Interviewer: How does a nanobody grip a surface where long, charged side chains mingle with small nonpolar patches and backbone groups that water already satisfies? That is the problem at this site on a metal ABC transporter ATPase from Pseudomonadaceae.

The target is: MTLGELVRLAEAGQVRALEVVSLPGSHYLVRAQLAERCLTLHDARGSSAHLRSTGEVRELLGNWPVLQKLPCTLVQHVAQDEACAVRSGPIEPLRMPFRLGAA

The starting nanobody is: EVQLVESGGGLVQAGGSLRLSCAASGRTSSIYDVGWFRQAPGKERTFVARIFLRDGDTYYADSVKGRFTISRDNAKNTVYLQMNSLKPEDTAIYYCAALTVDSSGTTTDYWGQGTQVTVSS

Modelled complex:
């Protein structure tokens, strides 16, 4: 999913929430939660967009009012890539509200 | 846990009106938004309207703008969908959905049972 597609889906009301996923090594992914699936933000080449800071996430997404309205959560995993965490396991990620607009 | 019960569906002639209700019970203080979705036979469930409970802002699918209005009654924990100028294309099962956010930021969707709306020509 590209940024343009994300904004279009959000304007159509299909995006329920956003997650900013913190990975080891100062890598951040953006995921969009739809009713029955979760989509990851991709760069122009079709790979997962890896952002280097929460500031970079805000710079990328924060100028879209429709995205600012959505619940947004910062999620911290111990895993090294975007989907590396196994569905099981006792280790739960840390979660906290994340604001896209005024930092 | 949140429980949602829809009501107000039925059979109506084209051009008519119906008002759907979505009554919420349980841990309603965690509800971030309430939305209406619909599913016609053989089709995917699609977005109709949503209301954000913090500020009351509303969003609508293009196909219903100007005809449908989502609103809430703060005292009754109830969200309404006023459907005017109904068309046969609006025929579907209408679902209410609540998105909750807990203190850890975990989100959960709760869905009602659905209510049938049938618009005859």
């Amino acid at each position: 999913m590209t940024l343009g597609e994300l904004v279009r889906l959000a304007e159509a009301g299909q995006v329920r929430a956003l997650e900013v996923v913190s990975l080891p090594g100062s890598h951040y992914l953006v995921r969009a939660q739809l009713a029955e699936r979760c989509l990851t933000l991709h760069d122009a080449r079709g790979s997962s967009a890896h952002l280097r800071s929460t500031g970079e996430v805000r710079e990328l997404l924060g100028n879209w009012p429709v995205l600012q309205k959505l619940p947004c959560t910062l999620v911290q995993h111990v895993a090294q890539d975007e989907a590396c965490a196994v569905r099981s396991g006792p280790i739960e990620p840390l979660r906290m509200p994340f604001r896209l607009g005024a930092a | 846990e949140v429980q949602l019960v829809e009501s107000g569906g039925g059979l109506v002639q084209a051009g008519g009106s119906l008002r759907l209700s979505c009554a919420a019970s349980g841990r309603t203080s965690s509800i971030y938004d309430v939305g209406w979705f619909r599913q016609a036979p053989g089709k995917e469930r699609t977005f109709v309207a949503r209301i954000f409970l913090r500020d009351g802002d509303t969003y609508y699918a293009d196909s219903v703008k100007g005809r449908f209005t989502i609103s809430r009654d703060n005292a009754k924990n109830t969200v309404y969908l006023q459907m005017n100028s109904l068309k046969p294309e609006d025929t579907a099962i209408y679902y209410c959905a609540a998105l909750t956010v807990d203190s850890s930021g975990t989100t959960t969707d709760y869905w009602g049972q659905g209510t049938q709306v049938t618009v005859s020509s």

Designer: It has to replace that water with matching shapes and polar partners. The outcomes here come from computed assessments of modelled structures, with no affinity measured. Numbering is sequential along each chain, rather than by an antibody scheme, and each mutant faces the incumbent, the best design so far.

Interviewer: What does V to S at position 101, in the binder's CDR3, do?

Designer: The starting design has no reliable pose, so V101 has no contacts to assign. The mutant ranks worse. Its placement is also uncertain, which leaves no structural explanation.

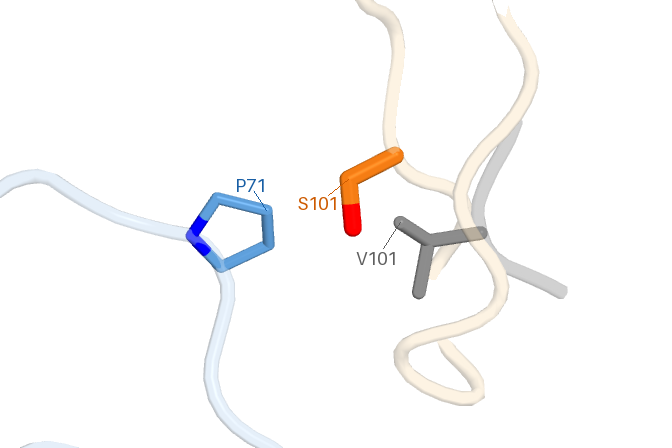
V to S at position 101 near target P71, with the old side chain gray, the new one orange and the target blue. Only one of the repeated predictions is pictured each time, with dashes for its possible hydrogen bonds; the text follows the consensus of the predictions, so the two can differ.

Interviewer: And V to Y at position 101?

Designer: Against the same unplaced valine design, predicted affinity increases greatly, and this mutant becomes the incumbent. Y101 lies against target P71, C72 and P97 and hydrogen bonds to the C72 backbone. Aromatic rings sit well against prolines, so tyrosine probably anchors the loop by combining packing with a polar contact.

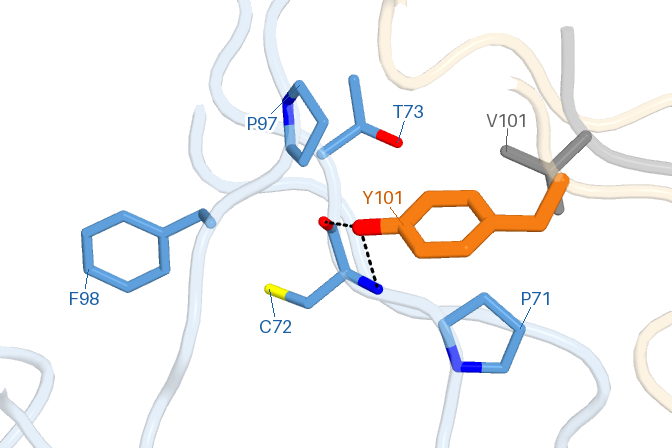
V to Y at position 101, with target P71, C72 and P97.

Interviewer: What about S to G at position 104, also in CDR3?

Designer: S104 makes a backbone-to-backbone hydrogen bond with target M96. The ranking is essentially unchanged, so serine stays. Glycine loses that bond and only grazes target R95, M96 and P97, suggesting that the bond contributes little overall.

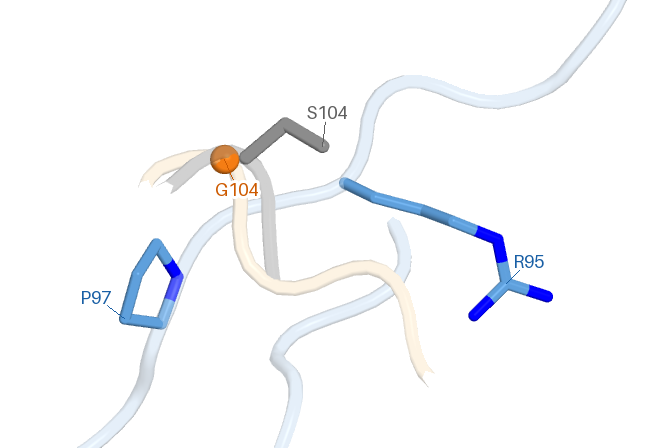
S to G at position 104, with target R95 and P97.

Interviewer: How does A to I at position 97 fare?

Designer: Binder A97, at the base of CDR3, just brushes target R16. The mutant ranks far worse and cannot be placed reliably. There may be too little room for a larger, branched side chain.

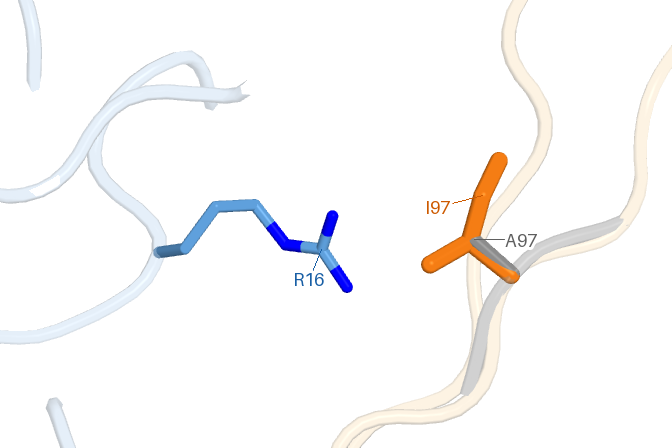
A to I at position 97, overlaid on the earlier pose beside target R16.

Interviewer: In CDR2, what comes of Y to Q at position 59?

Designer: Y59 rests against target V66 and K69. The mutation is predicted to improve binding and is carried forward. Q59 hydrogen bonds to the backbone of target A10 and E11, while binder F52 loses its packing with target L70. Glutamine's flexible amide seems to gain more from those backbone groups than the lost packing provides.

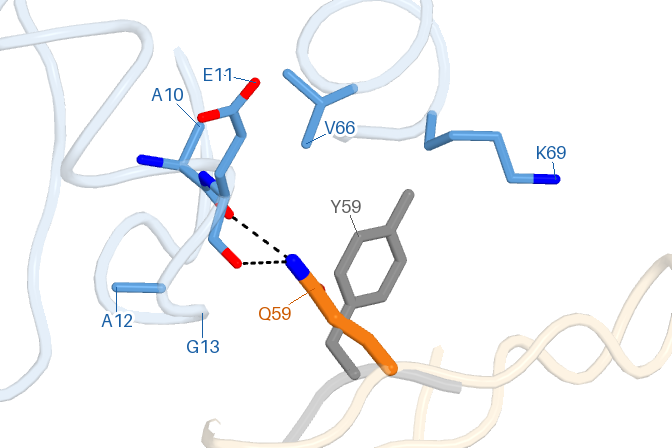
Y to Q at position 59, with target A10, E11, V66 and K69.

Interviewer: With Q59 in place, what does S to G at position 104 do?

Designer: The serine backbone still bonds to that of target M96. Again the predicted effect is neutral, and the incumbent stands. Glycine merely skims target R95, M96 and P97, so the bond looks dispensable in this background too.

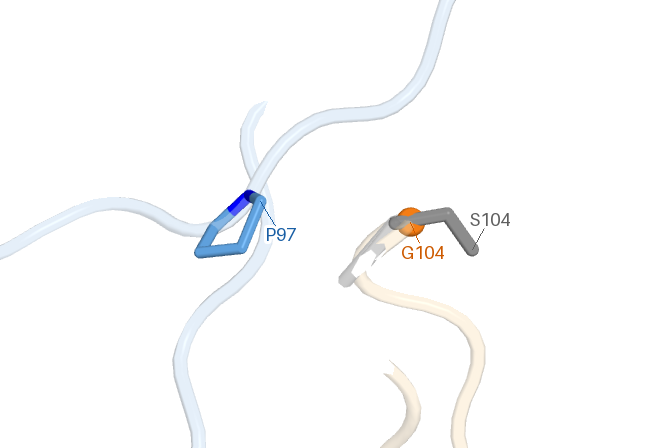
S to G at position 104, beside target P97.

Interviewer: What happens with Y to V at position 101?

Designer: Y101 covers target P71, C72 and P97 and bonds to the C72 backbone. Predicted affinity decreases. Valine keeps only the P71 contact, presumably because it is too short to span the patch and lacks a polar group.

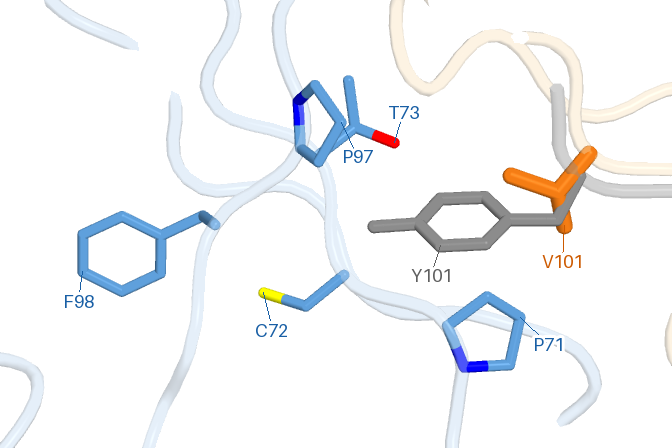
Y to V at position 101, with target P71, C72 and P97.

Interviewer: Suppose L to A at position 99 comes with Y to D at position 101.

Designer: In CDR3, L99 sits against target R16 and P71, and Y101 occupies the neighbouring proline patch. The predicted effect is strongly negative, and no dependable pose emerges. Both mutations remove nonpolar surface, and aspartate adds a charge that may be costly to bury, but their shares cannot be separated.

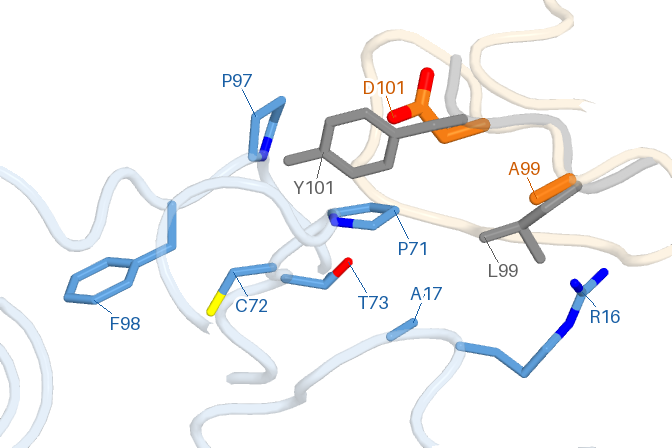
L to A at position 99 and Y to D at position 101, overlaid on the earlier pose with target R16, P71 and P97.

Interviewer: And T to V at position 106?

Designer: This CDR3 threonine hardly reaches target R95. The mutant ranks about the same and is not kept. Valine's contact is equally faint, suggesting a peripheral position. Elsewhere, binder E44 comes close to the similarly charged target E36.

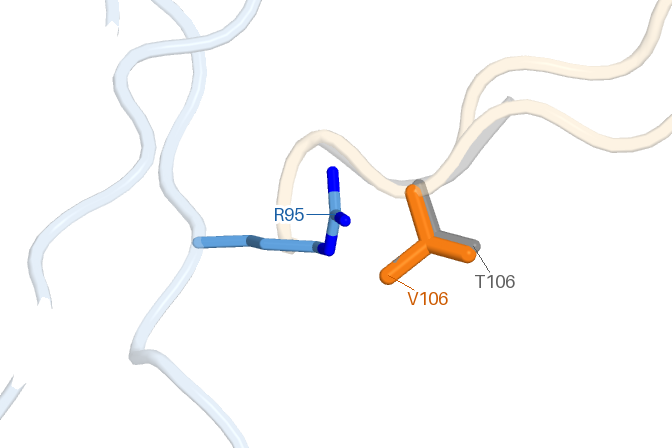
T to V at position 106, beside target R95.

Interviewer: What about S to G at position 104 together with D to S at position 109?

Designer: S104 has its backbone bond to target M96, and D109, also in CDR3, forms a salt bridge with target R16. Predicted affinity increases, and both mutations enter the incumbent. G104 only grazes the target, while S109 hydrogen bonds to R16. Binder D33 loses its own salt bridge to R16, and binder E44 and R54 approach like charges on target E36 and R99, respectively.

Those contacts do not explain the gain. Since the glycine alone is neutral, S109 is the likelier contributor, although it may depend on the pairing.

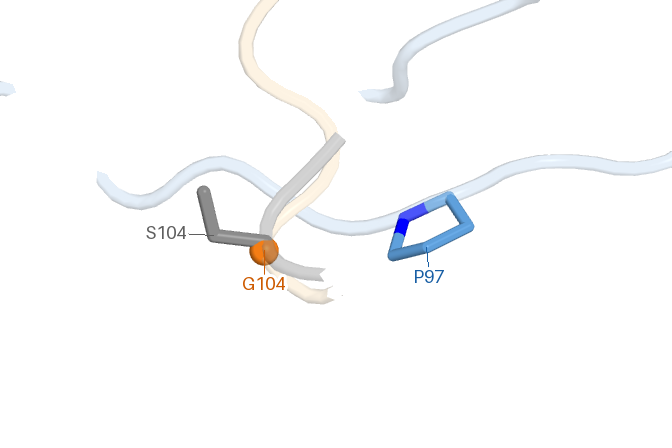
S to G at position 104, with target P97.

Interviewer: How does F to N at position 52 turn out?

Designer: F52, in CDR2, leans on target K69. The mutation is predicted to impair binding severely, leaving no trustworthy pose. Lysine has a long hydrocarbon stem, which a phenyl ring can probably cover much better than a small amide can.

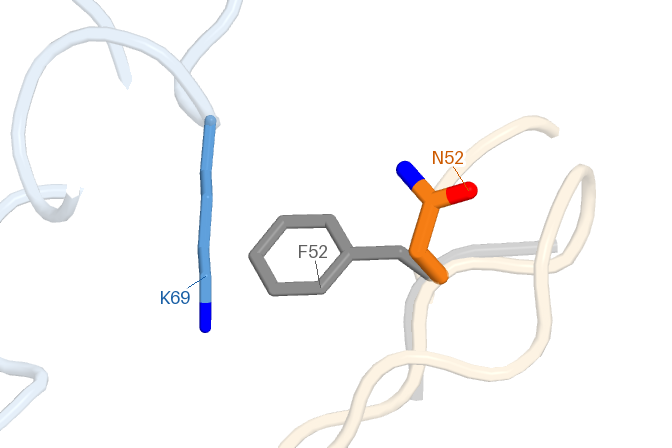
F to N at position 52, overlaid on the earlier pose beside target K69.

Interviewer: What does R to Y at position 50 do?

Designer: R50, in CDR2, lies against target G13 and hydrogen bonds to its backbone, while sitting near the positive target R16. Predicted affinity decreases sharply, and the model cannot settle on a placement. Arginine's reach and hydrogen bonding may matter more than the repulsion, or the rigid ring may simply not fit.

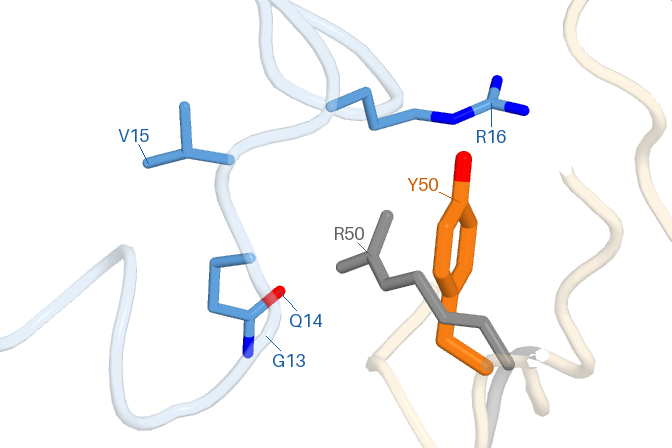
R to Y at position 50, overlaid on the earlier pose with target G13 and R16.

Interviewer: Consider Q to Y at position 59 with L to E at position 99.

Designer: Q59 bonds to the backbone of target A10 and E11, and L99 contacts target R16 and P71. This mutant ranks far worse, with no credible pose. An earlier incumbent holds a pose with Y59, so suspicion falls on a glutamate replacing nonpolar packing, though that mutation is not isolated.

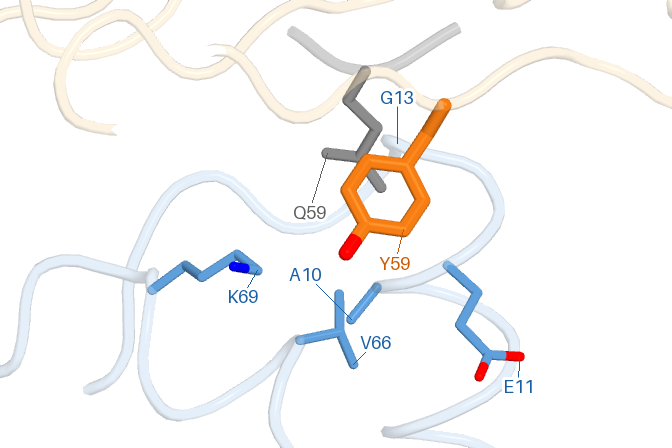
Q to Y at position 59, with target A10, E11, V66 and K69.

Interviewer: What comes of G to H at position 105?

Designer: G105, in CDR3, hydrogen bonds through its backbone to target T73. The predicted effect is negative. Histidine keeps that bond, adds a backbone bond to target R95 and packs against R95, M96 and P97. Binder D33 regains its salt bridge to target R16, binder T107 meets target A17, and binder E44 and R54 leave their like-charged neighbours.

However, binder Y101 switches its hydrogen bond from the target C72 backbone to T73. Disturbing that anchor, or straining the loop, may outweigh the added contacts.

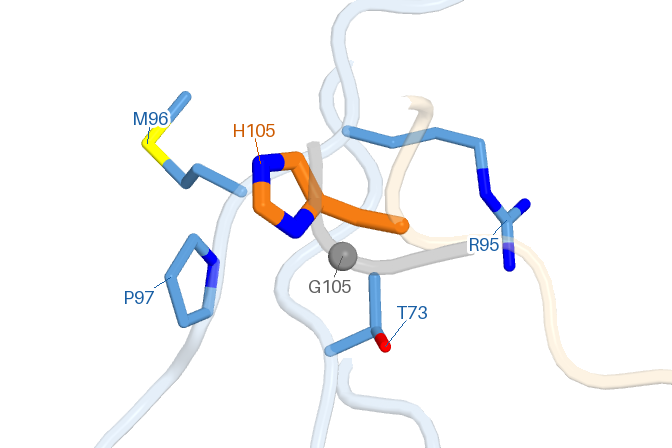
G to H at position 105, with target T73, R95, M96 and P97.

Interviewer: How does Y to V at position 101 fare on this incumbent?

Designer: Tyrosine still spans target P71, C72 and P97, with its bond to the C72 backbone. Replacing it is again predicted to impair binding. Valine reaches only P71, and although binder R54 is no longer near target R99, that relief apparently cannot repay the loss.

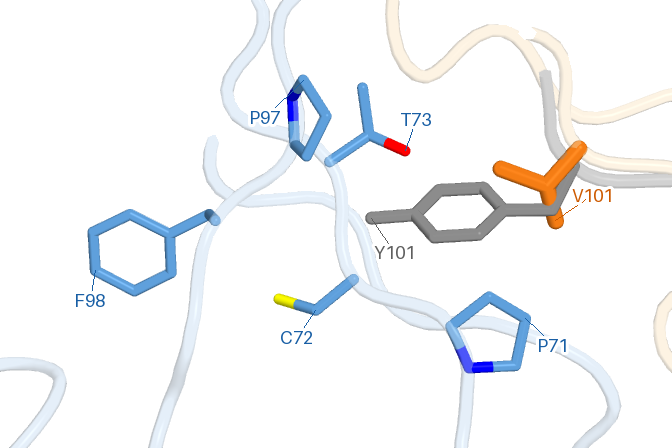
Y to V at position 101, beside target P71, C72 and P97.

Interviewer: And S to Y at position 109?

Designer: S109 hydrogen bonds to target R16. The mutant ranks worse. Tyrosine packs against R16 instead, and binder Q59 loses its bond to the target E11 backbone. The bulkier residue may nudge the whole nanobody out of its preferred alignment.

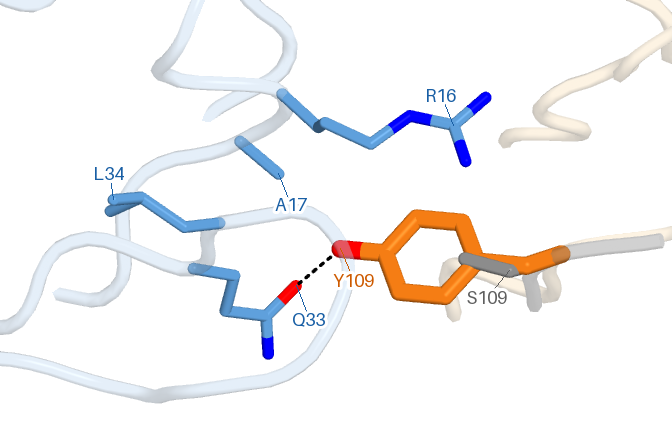
S to Y at position 109, with target R16, A17 and Q33.

Interviewer: What about Y to L at position 32 plus R to K at position 54?

Designer: Y32, in CDR1, nestles against target K69, L70 and P71 and bonds to the K69 backbone. R54, in CDR2, sits near target R99. Predicted affinity decreases. L32 retains only P71, and K54 has no consistent partner. Binder T107 picks up target P71, while binder Q59 loses its bond to target E11. Losing the tyrosine is a plausible cause, but neither mutation appears alone.

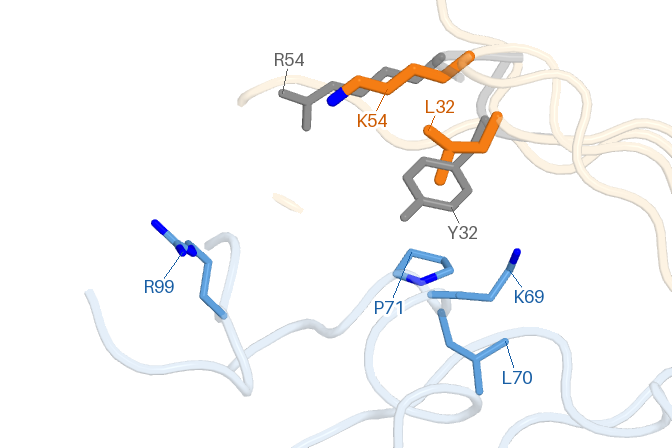
Y to L at position 32 and R to K at position 54, with target K69, L70, P71 and R99.

Interviewer: What happens when T to R at position 58 accompanies Y to R at position 101?

Designer: T58, in CDR2, only brushes target K69, while Y101 holds target P71, C72 and P97. The pair is predicted to impair binding. R58 finds no stable contact, and binder F47 gains a backbone bond to target Q14. R101 keeps the proline contacts and the C72 backbone bond but loses the packing against C72. Arginine may be an imperfect substitute for the ring, though R58 could also carry a cost.

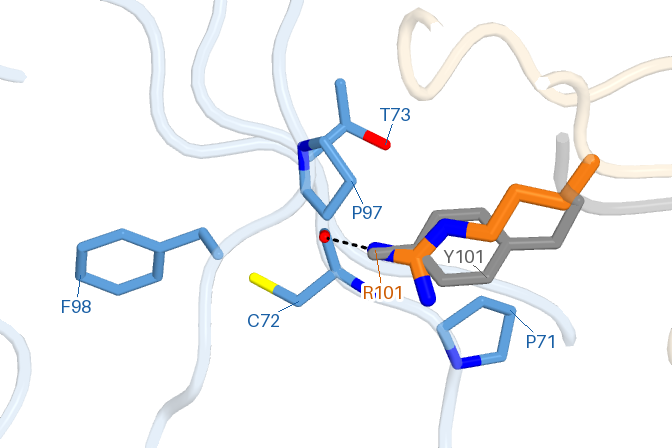
Y to R at position 101, with target P71, C72 and P97.

Interviewer: What does G to D at position 105 do?

Designer: G105 has its backbone bond to target T73. The predicted effect is strongly negative. Aspartate loses the bond and scarcely meets target T73 and R95. Taken with the histidine result, this suggests that the loop needs glycine's small size or backbone freedom.

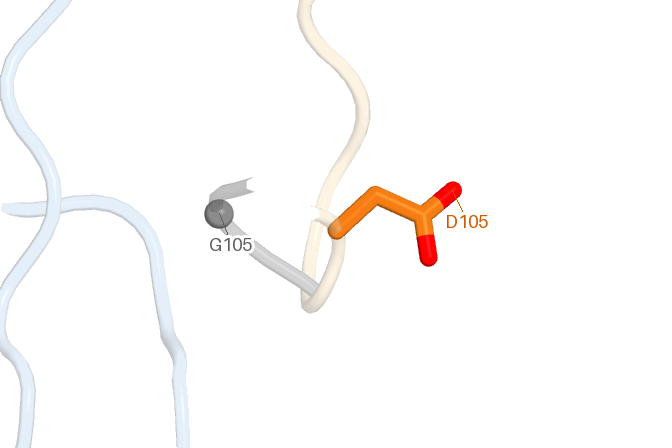
G to D at position 105, with the old binder overlaid on the new pose.

Interviewer: Which design comes out best overall?

Designer: The one carrying Y to Q at position 59, V to Y at position 101, S to G at position 104 and D to S at position 109. It ranks far better than the start, although its predicted interface is only moderately confident.

Its sequence is: EVQLVESGGGLVQAGGSLRLSCAASGRTSSIYDVGWFRQAPGKERTFVARIFLRDGDTQYADSVKGRFTISRDNAKNTVYLQMNSLKPEDTAIYYCAALTYDSGGTTTSYWGQGTQVTVSS

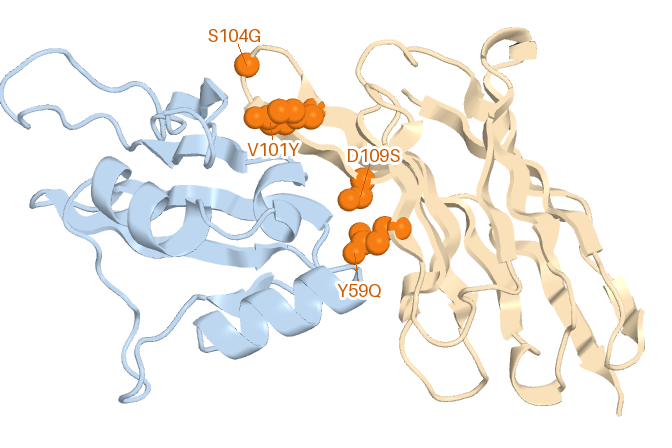
The whole final complex, with the target pale blue, the binder pale orange and side chains that differ from the start as orange spheres.

Interviewer: So what does this target want from a binder?

Designer: The predictions favor packing combined with hydrogen bonds to the target's backbone. The clearest case is tyrosine at binder position 101, against target P71, C72 and P97. They also favor glutamine at 59 for the backbone of target A10 and E11, arginine at 50 for target G13, and an aromatic ring at 52 for target K69.

With less certainty, because the evidence involves paired mutations, they favor tyrosine at 32 along target K69 to P71, nonpolar leucine at 99 against target R16 and P71, and a small polar serine at 109 beside R16. The binder's framework residues F37, R45, F47 and W111 add modelled packing, and its D57 forms a salt bridge with target K69, but no mutant probes them.

Binder positions 104 and 106 tolerate the small changes tried. The predictions argue against adding bulk at 97 or 109, replacing glycine at 105, and putting small or acidic residues against the target's proline patch.